Client: The target is a bacterial glycoside-hydrolase family GH114 TIM-barrel domain-containing protein.

Target sequence: MRRTLLIGTTLVLLAGCSAKTPDAEAAPPPTTPGGSASQAPPPVTDAGAVAPAVQPRTWVYQLTGYGDGLSAVKSSPAEAAVIDLARDGSTGYWTPAEIGALAPKTVYSYFSIGSIEKYRPEAGSVKDLELNQWGDWPDEHFVKYWDATWWDRVVRPRVDQAIASGFTGAYLDVPNAYEEIDLSLVPGETRESLGRKMAELIVKISKYAKEKKPGFRILPQNSPELREYPGYLDAVDGLGIEELFYLATDEKCEEDFCGENLDHVRALKAAWKIILAVDYADDPAHRSDACARAKAEGFAGYVGAVGLDGVRATC

Starting minibinder: DDEEAEDLRWMMIVLKRMYRDLDRRFRRRERGGRGFSDDDEEIERALEDLLAAYEELEEELDELEEEE

Predicted starting complex, target first:
């Protein structure tokens, strides 16, 4: 009872704030997505090779609320799904049988590559890599994600686990760490050097994972501007993108960054990458609009609750 | 009790996700060179309220787990 009242009060305050923020009208003039035209489809490889990834029409995204396991994901008609690496956000990894039961869906394992949460099993072993908190949030820190200990203790083992559990690929959160790290904590680094190092980590993940399992897919979430760093475009098979059209506050995305993100995502789509777009909206008209806009762009759309605590109807 | 603790952890994750989204919007407005406005002040207060709610739930979760 008290928990519900607390959360209800917080949500009302957020809705009030959101109602006052959408006055950014000046999107930059539309620009042609990168390059002179859509690239040709990737060459078809021979029968022993990995087939090119196909853009799903629909997807679902669930990060918590697994009380009934994966039954809601399985029952969904979605062609693709993103779920946490572990049922409990810790060591409760899904079994190959549980992931395999989702066939024929392509299924991606969510984990962070730019931050560490207090509840993750590796948190104690990477304490020395922690940088500033996410804002003032006490239980999540950005990390020195370029440090070999981060690779050895966190990222490589998470990739290994995703492969062992039978996931189609990995869905990599918090590449935006390069924007959020307090530069005073990392003398000699710049936003450019941090961005380059994040792209290098994503490339390293892709090479490692594909060596272990040919055809394993890499989809970072957000930070589509990283596509401009060397090696990134060849390394990723797609991109997850939040709030292209609607913010977590159920407002239309009308800030300058919304148009910038869409431009980068269009360029990735023109380069034959999978696009999984999630927008957050409760108003039925906003949900319908978000789905229609993603479809018009050729993306797989999904409209979730910000908590991602269950499975909603597909677009 | 396991179900109650799971519900609390779920609520804490929701608050974290809301905080991350709102904080990202605030920081992007700040970097965009816009002056601090009444909307920015409301967002800042909402961020503080989310932190307070999270801390209250964390205390409830700690108490619940100690009683077991």
């Amino acid at each position: 009872m008290r928990r519900t009242l607390l959360i209800g009060t917080t949500l009302v305050l957020l809705a009030g704030c959101s109602a006052k923020t959408p006055d950014a009208e000046a999107a930059p003039p539309p620009t042609t997505p990168g390059g002179s035209a859509s690239q040709a489809p990737p060459p078809v490889t021979d029968a022993g090779a990995v087939a090119p990834a196909v853009q799903p029409r629909t997807w679902v995204y669930q990060l918590t609320g697994y009380g009934d396991g994966l039954s809601a994901v399985k029952s969904s008609p979605a062609e693709a799904a993103v779920i946490d690496l572990a049922r409990d956000g810790s060591t409760g990894y899904w079994t190959p049988a549980e992931i395999g039961a989702l066939a024929p869906k392509t299924v991606y394992s969510y984990f962070s590559i730019g931050s560490i949460e207090k509840y993750r099993p590796e948190a104690g072993s990477v304490k020395d890599l922690e940088l500033n908190q996410w804002g003032d949030w006490p239980d999540e820190h950005f990390v020195k994600y370029w440090d070999a200990t981060w690779w050895d203790r966190v990222v490589r083992p998470r990739v290994d686990q995703a492969i062992a559990s039978g996931f189609t690929g990995a869905y990599l959160d918090v590449p935006n760490a390069y924007e959020e790290i307090d530069l005073s904590l990392v003398p000699g680094e710049t936003r450019e050097s941090l961005g380059r190092k994040m792209a290098e980590l994503i490339v390293k993940i892709s090479k490692y994972a594909k060596e272990k399992k040919p055809g394993f897919r890499i989809l970072p979430q957000n930070s589509p501007e990283l596509r401009e760093y060397p090696g990134y475009l060849d390394a990723v098979d797609g991109l997850g993108i939040e709030e292209l059209f609607y913010l977590a506050t159920d407002e239309k995305c009308e800030e300058d960054f919304c148009g910038e993100n869409l431009d980068h995502v269009r360029a990735l789509k023109a380069a034959w990458k999978i696009i999984l777009a999630v927008d957050y909206a409760d108003d039925p008209a906003h949900r319908s609009d978000a789905c229609a806009r993603a479809k018009a762009e050729g993306f797989a759309g999904y409209v979730g609750a910000v908590g991602l605590d269950g499975v909603r109807a597909t677009c | 009790d396991d179900e109650e603790a799971e519900d609390l952890r779920w609520m804490m994750i929701v608050l974290k996700r809301m905080y991350r989204d709102l904080d990202r919007r605030f920081r992007r407005r700040e970097r965009g060179g816009r002056g601090f406005s009444d909307d920015d002040e409301e967002i800042e207060r909402a961020l503080e309220d989310l932190l307070a709610a999270y801390e209250e739930l964390e205390e409830e979760l700690d108490e619940l787990e100690e009683e077991e």

Consultant: All structures and outcomes here are computed rather than measured, with binding judged by a model's score for the interface.

Client: What does M18A do in the binder's first helix?

Consultant: The score is about level, so the starting design remains the template. Neither sequence docks reliably, leaving no contacts to interpret.

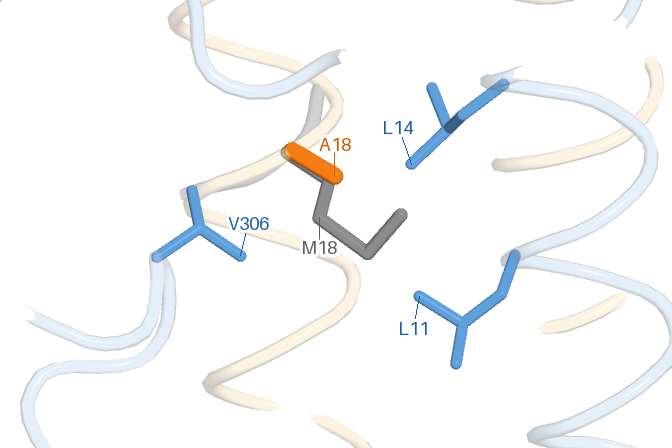
M18A near target Leu11, Leu14 and Val306, with the old side chain gray, the new orange and target residues blue. Only one of the repeated predictions is pictured each time, with dashes for its possible hydrogen bonds; the description keeps to bonds found in a majority of the models.

Client: And L15V+Y19I, in the same helix?

Consultant: That variant is inferior by the score. Both side chains become smaller and beta-branched, but with docking still uncertain, the cause is unclear.

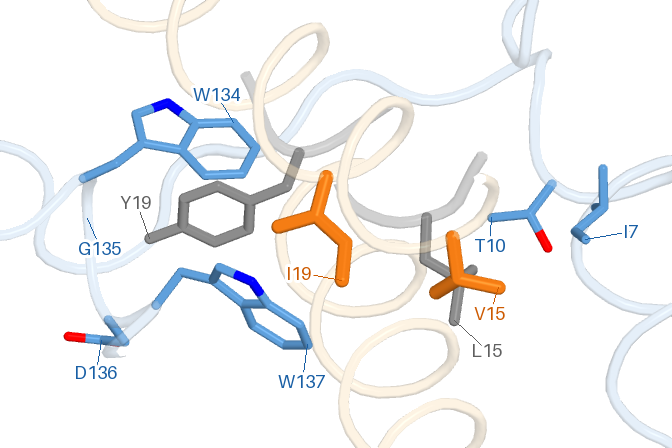
L15V+Y19I with target Ile7, Thr10 and Trp134 through Trp137.

Client: What about Y54E in the second helix?

Consultant: It is far superior by the score and becomes the template. A credible pose emerges, with binder Glu54 against target Trp137 and Pro138. It also sits near the like-charged target Asp139, so local chemistry does not readily explain the gain.

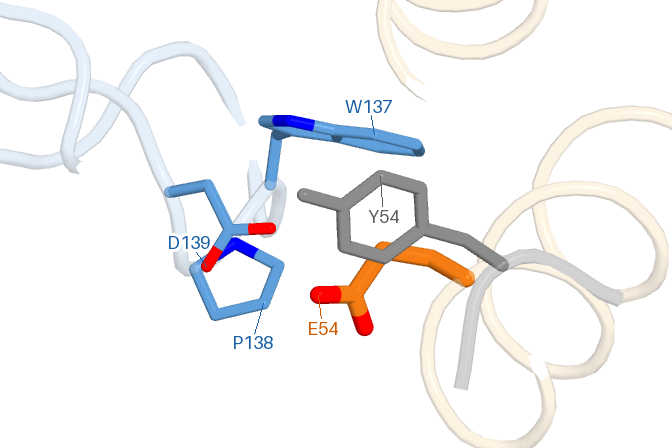
Y54E beside target Trp137, Pro138 and Asp139.

Client: How does R28M fare, in the first helix?

Consultant: The score hardly moves, and the template stays. Arginine and methionine both lie against target Phe257, suggesting that a long aliphatic stretch suffices for this contact.

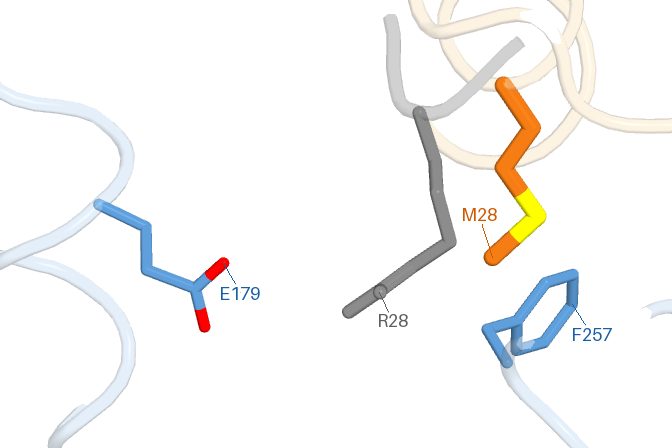
R28M with target Glu179 and Phe257.

Client: And L8Y+L15W+E58T?

Consultant: By the score, it is inferior. The binder shifts: position 8 leaves target Arg3 to hydrogen-bond with Asp139, while position 15 leaves target Thr10 and lies along the Trp134–Trp137 loop. Binder Thr58 loses glutamate's salt bridge to target Lys118. The larger rings may force the move, but no mutation is isolated.

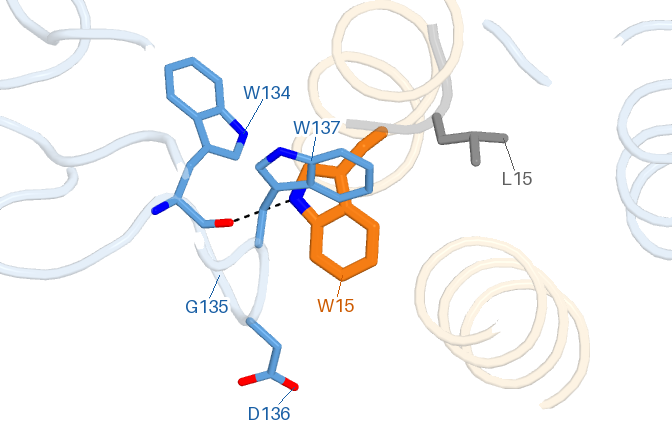
L15W against target Trp134 through Trp137, with the old binder laid onto the new pose.

Client: What comes of W10Q+R20K+D23F, all in the first helix?

Consultant: This variant is superior by the score and takes over as template. Binder Gln10 gives up most of tryptophan's contacts around target Thr64 and Arg87. Binder Lys20 keeps the salt bridge to target Glu140, loses that to Asp173, and hydrogen-bonds to Trp134's backbone. Binder Phe23 rests against target Trp134 and Gly135, which aspartate only grazed. That aromatic packing plausibly helps, though the credit is shared.

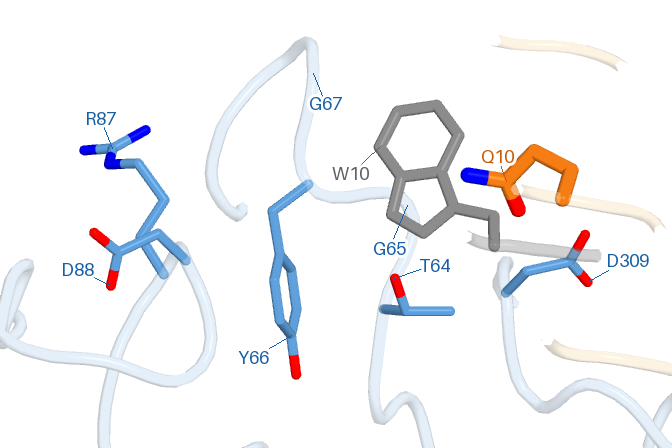
W10Q near target Thr64 through Gly67, Arg87, Asp88 and Asp309.

Client: How about R17L+Y19E+F23M?

Consultant: It is far inferior by the score, and reliable docking disappears. In the template, binder Arg17 pairs with target Glu242 and hydrogen-bonds to Tyr280 and the Val306 backbone, none of which leucine's side chain can do. Binder Tyr19 and Phe23 cover the target's Trp134–Trp137 loop, so two separate anchors probably suffer together.

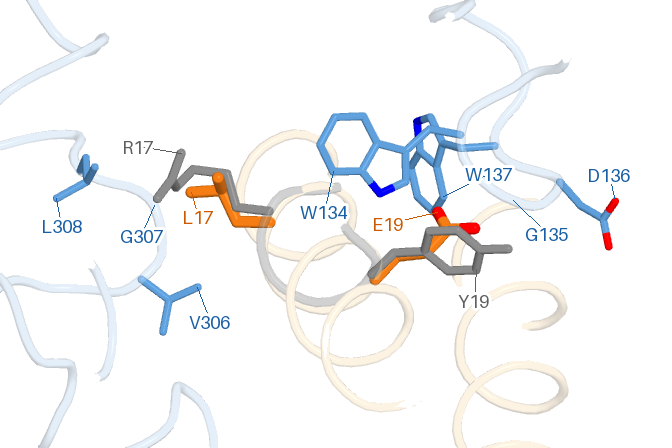
R17L+Y19E near target Trp134 through Trp137 and Val306 through Leu308, with the variant laid onto the earlier design's pose.

Client: And D21R+E54Y?

Consultant: The pair is superior by the score and gives the new template. Binder Asp21 sat near the like-charged target Glu243, whereas arginine touches that residue and forms a salt bridge with Glu242. The restored binder Tyr54 stays against target Trp137 and hydrogen-bonds to Asp139. Either change may help, and Glu54 is evidently not needed to hold the pose in this setting.

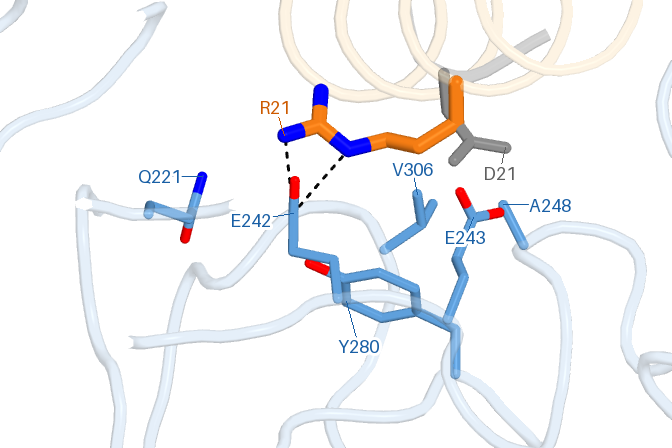
D21R among target Gln221, Glu242, Glu243, Ala248, Tyr280 and Val306.

Client: What does R25Q do in the first helix?

Consultant: The variant scores as inferior. Glutamine still touches target Leu247 and Phe257, but loses arginine's salt bridges to Glu251 and Glu255 and its hydrogen bond to Ser18. Packing alone seems insufficient beside these acidic residues.

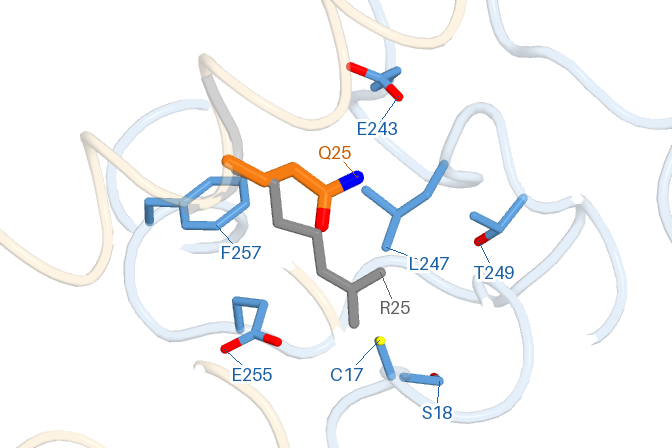
R25Q near target Ser18, Leu247, Glu255 and Phe257.

Client: And E58K in the second helix?

Consultant: It is comparable by the score and is not adopted. Binder Glu58 lies near target Asp139, so reversing the charge removes a possible repulsion, but lysine finds no lasting partner.

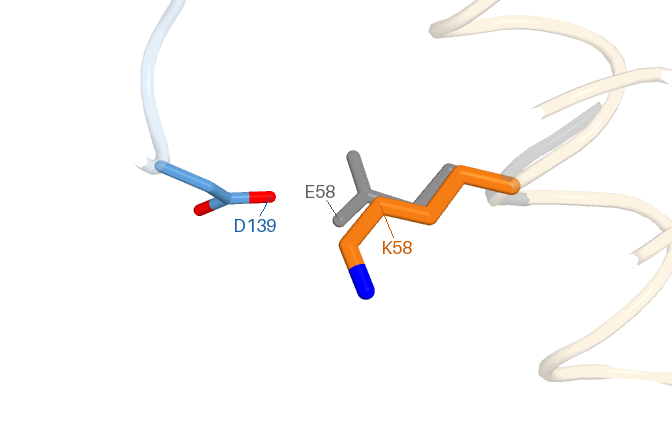
E58K beside target Asp139.

Client: What about K16A in the first helix?

Consultant: By the score, that is far inferior. Alanine still meets target Trp137 but loses lysine's salt bridge to Glu140. Binder Arg17 also loses its bonds to target Glu242, Tyr280 and Val306, suggesting that Lys16 helps hold its neighbour in position.

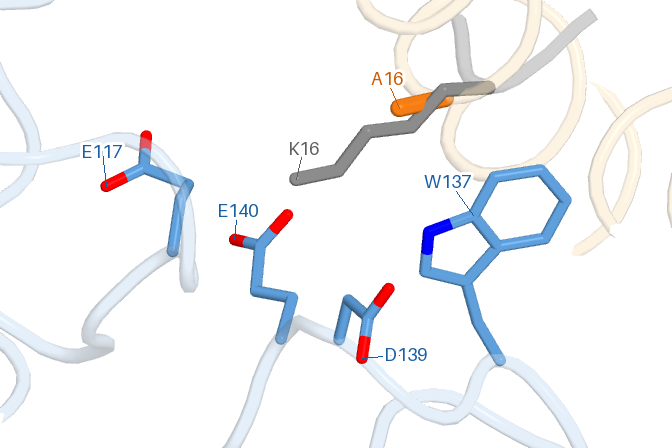
K16A with target Glu117, Trp137, Asp139 and Glu140.

Client: How does K16Q+G33H+D39K compare?

Consultant: It too is inferior by the score. Binder Gln16 hydrogen-bonds to target Trp137 and Glu140, yet binder Arg17 loses the same bonds again. His33, in the binder's loop, just brushes target Asp256, and binder Lys39 gains a salt bridge to target Glu251. Both replacements at 16 point to a need for positive charge, although this one is not isolated.

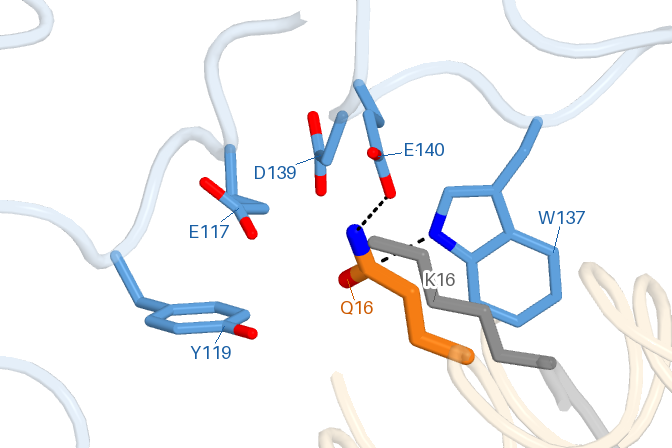
K16Q with target Glu117, Tyr119, Trp137, Asp139 and Glu140.

Client: And R25Q+R29L+E42R?

Consultant: The score marks it as inferior. Binder Gln25 again loses its salt bridges, and binder Leu29 touches target Glu255 and Phe257 without arginine's charge pairing. Binder Arg42 makes firmer contact with target Cys17, which apparently cannot offset removing charge opposite the acidic loop.

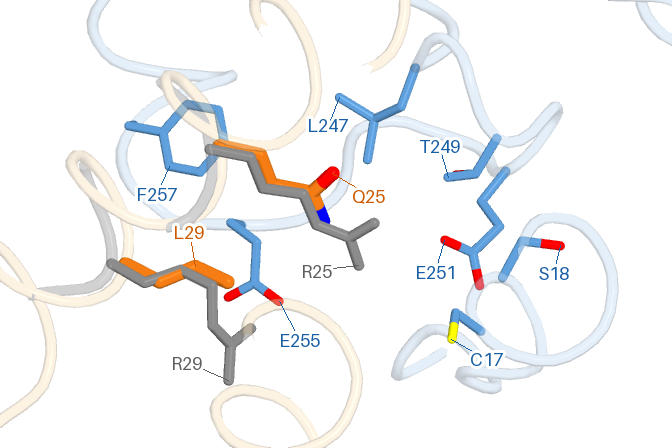
R25Q+R29L near target Leu247, Glu251, Glu255 and Phe257.

Client: What happens with Q10S+R17Y+R27K?

Consultant: This variant is inferior by the score. The pose moves, and binder Ser10 gains hydrogen bonds to target Thr64 and Gly65. Binder Tyr17 lies against target Leu63, Tyr110 and Gly307 without arginine's polar network. Binder Lys27 loses the salt bridge to target Glu180, so keeping the charge does not guarantee keeping the contact.

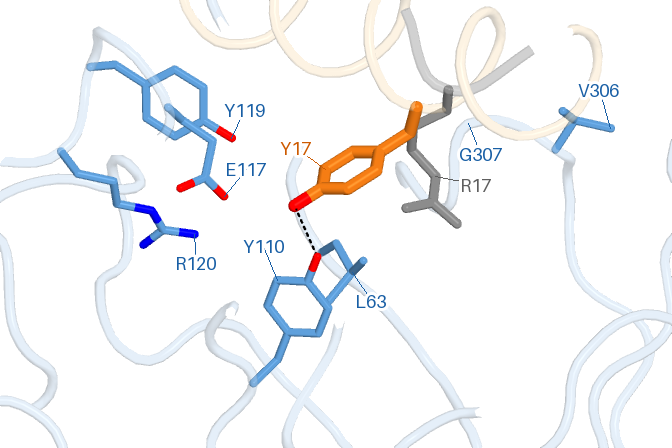
R17Y near target Leu63, Tyr110, Val306 and Gly307.

Client: And F23L+R29Y+R31I?

Consultant: The result is far inferior by the score. Binder Leu23 keeps target Trp134 but loses Gly135. Binder Tyr29 no longer engages target Glu255, and binder Ile31 forfeits salt bridges to target Glu179 and Glu180. Binder Arg24 and Arg34 lose salt bridges too, so the cost probably reflects a broad loss of charge pairing.

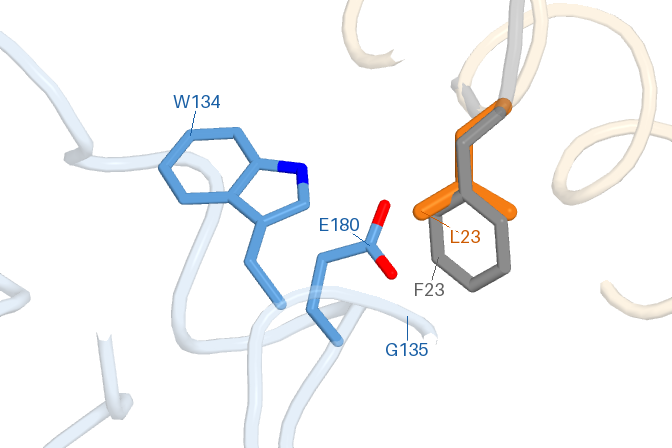
F23L with target Trp134, Gly135 and Glu180.

Client: Which design is best overall?

Consultant: The template carrying W10Q+R20K+D21R+D23F, with Tyr54 restored. It is far superior to the start by the score, and its interface is confidently predicted.

Final sequence: DDEEAEDLRQMMIVLKRMYKRLFRRFRRRERGGRGFSDDDEEIERALEDLLAAYEELEEELDELEEEE

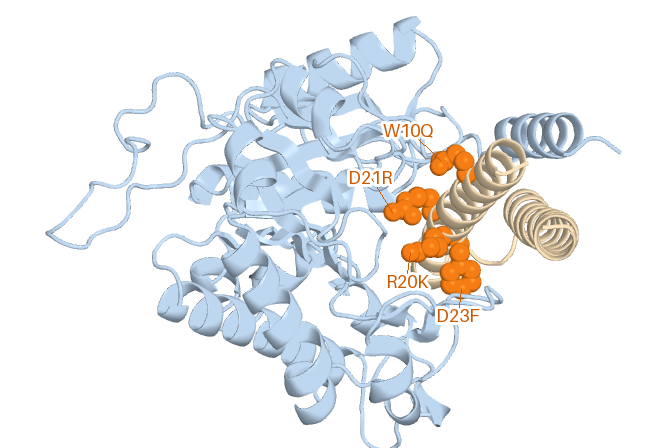
The final complex, with the target pale blue, the binder pale orange and side chains that differ from the start as orange spheres.

Client: What does this target want from a binder?

Consultant: The predictions favor a first helix that presents long, positive side chains to the target's acidic residues. Binder Lys16 and Lys20 pair with target Glu140, and binder Arg17, Arg21 and Arg24 with the Glu242–Glu243 patch. Binder Arg25 and Arg29 meet the target's Glu251–Glu255 stretch, while Arg27 and Arg31 meet its Glu179–Glu180 pair. Single mutations support Lys16 and Arg25 most directly.

They also favor aromatic residues at binder positions 19, 23 and 54, against the target loop bearing Trp134 and Trp137, though that evidence comes from combined mutations. Positions 28 and 58 appear more tolerant. The changes to avoid are neutralizing Lys16 or Arg25 and, less certainly, replacing Arg17, Arg29 or Arg31 with hydrophobic residues or putting bulky rings at 8 and 15.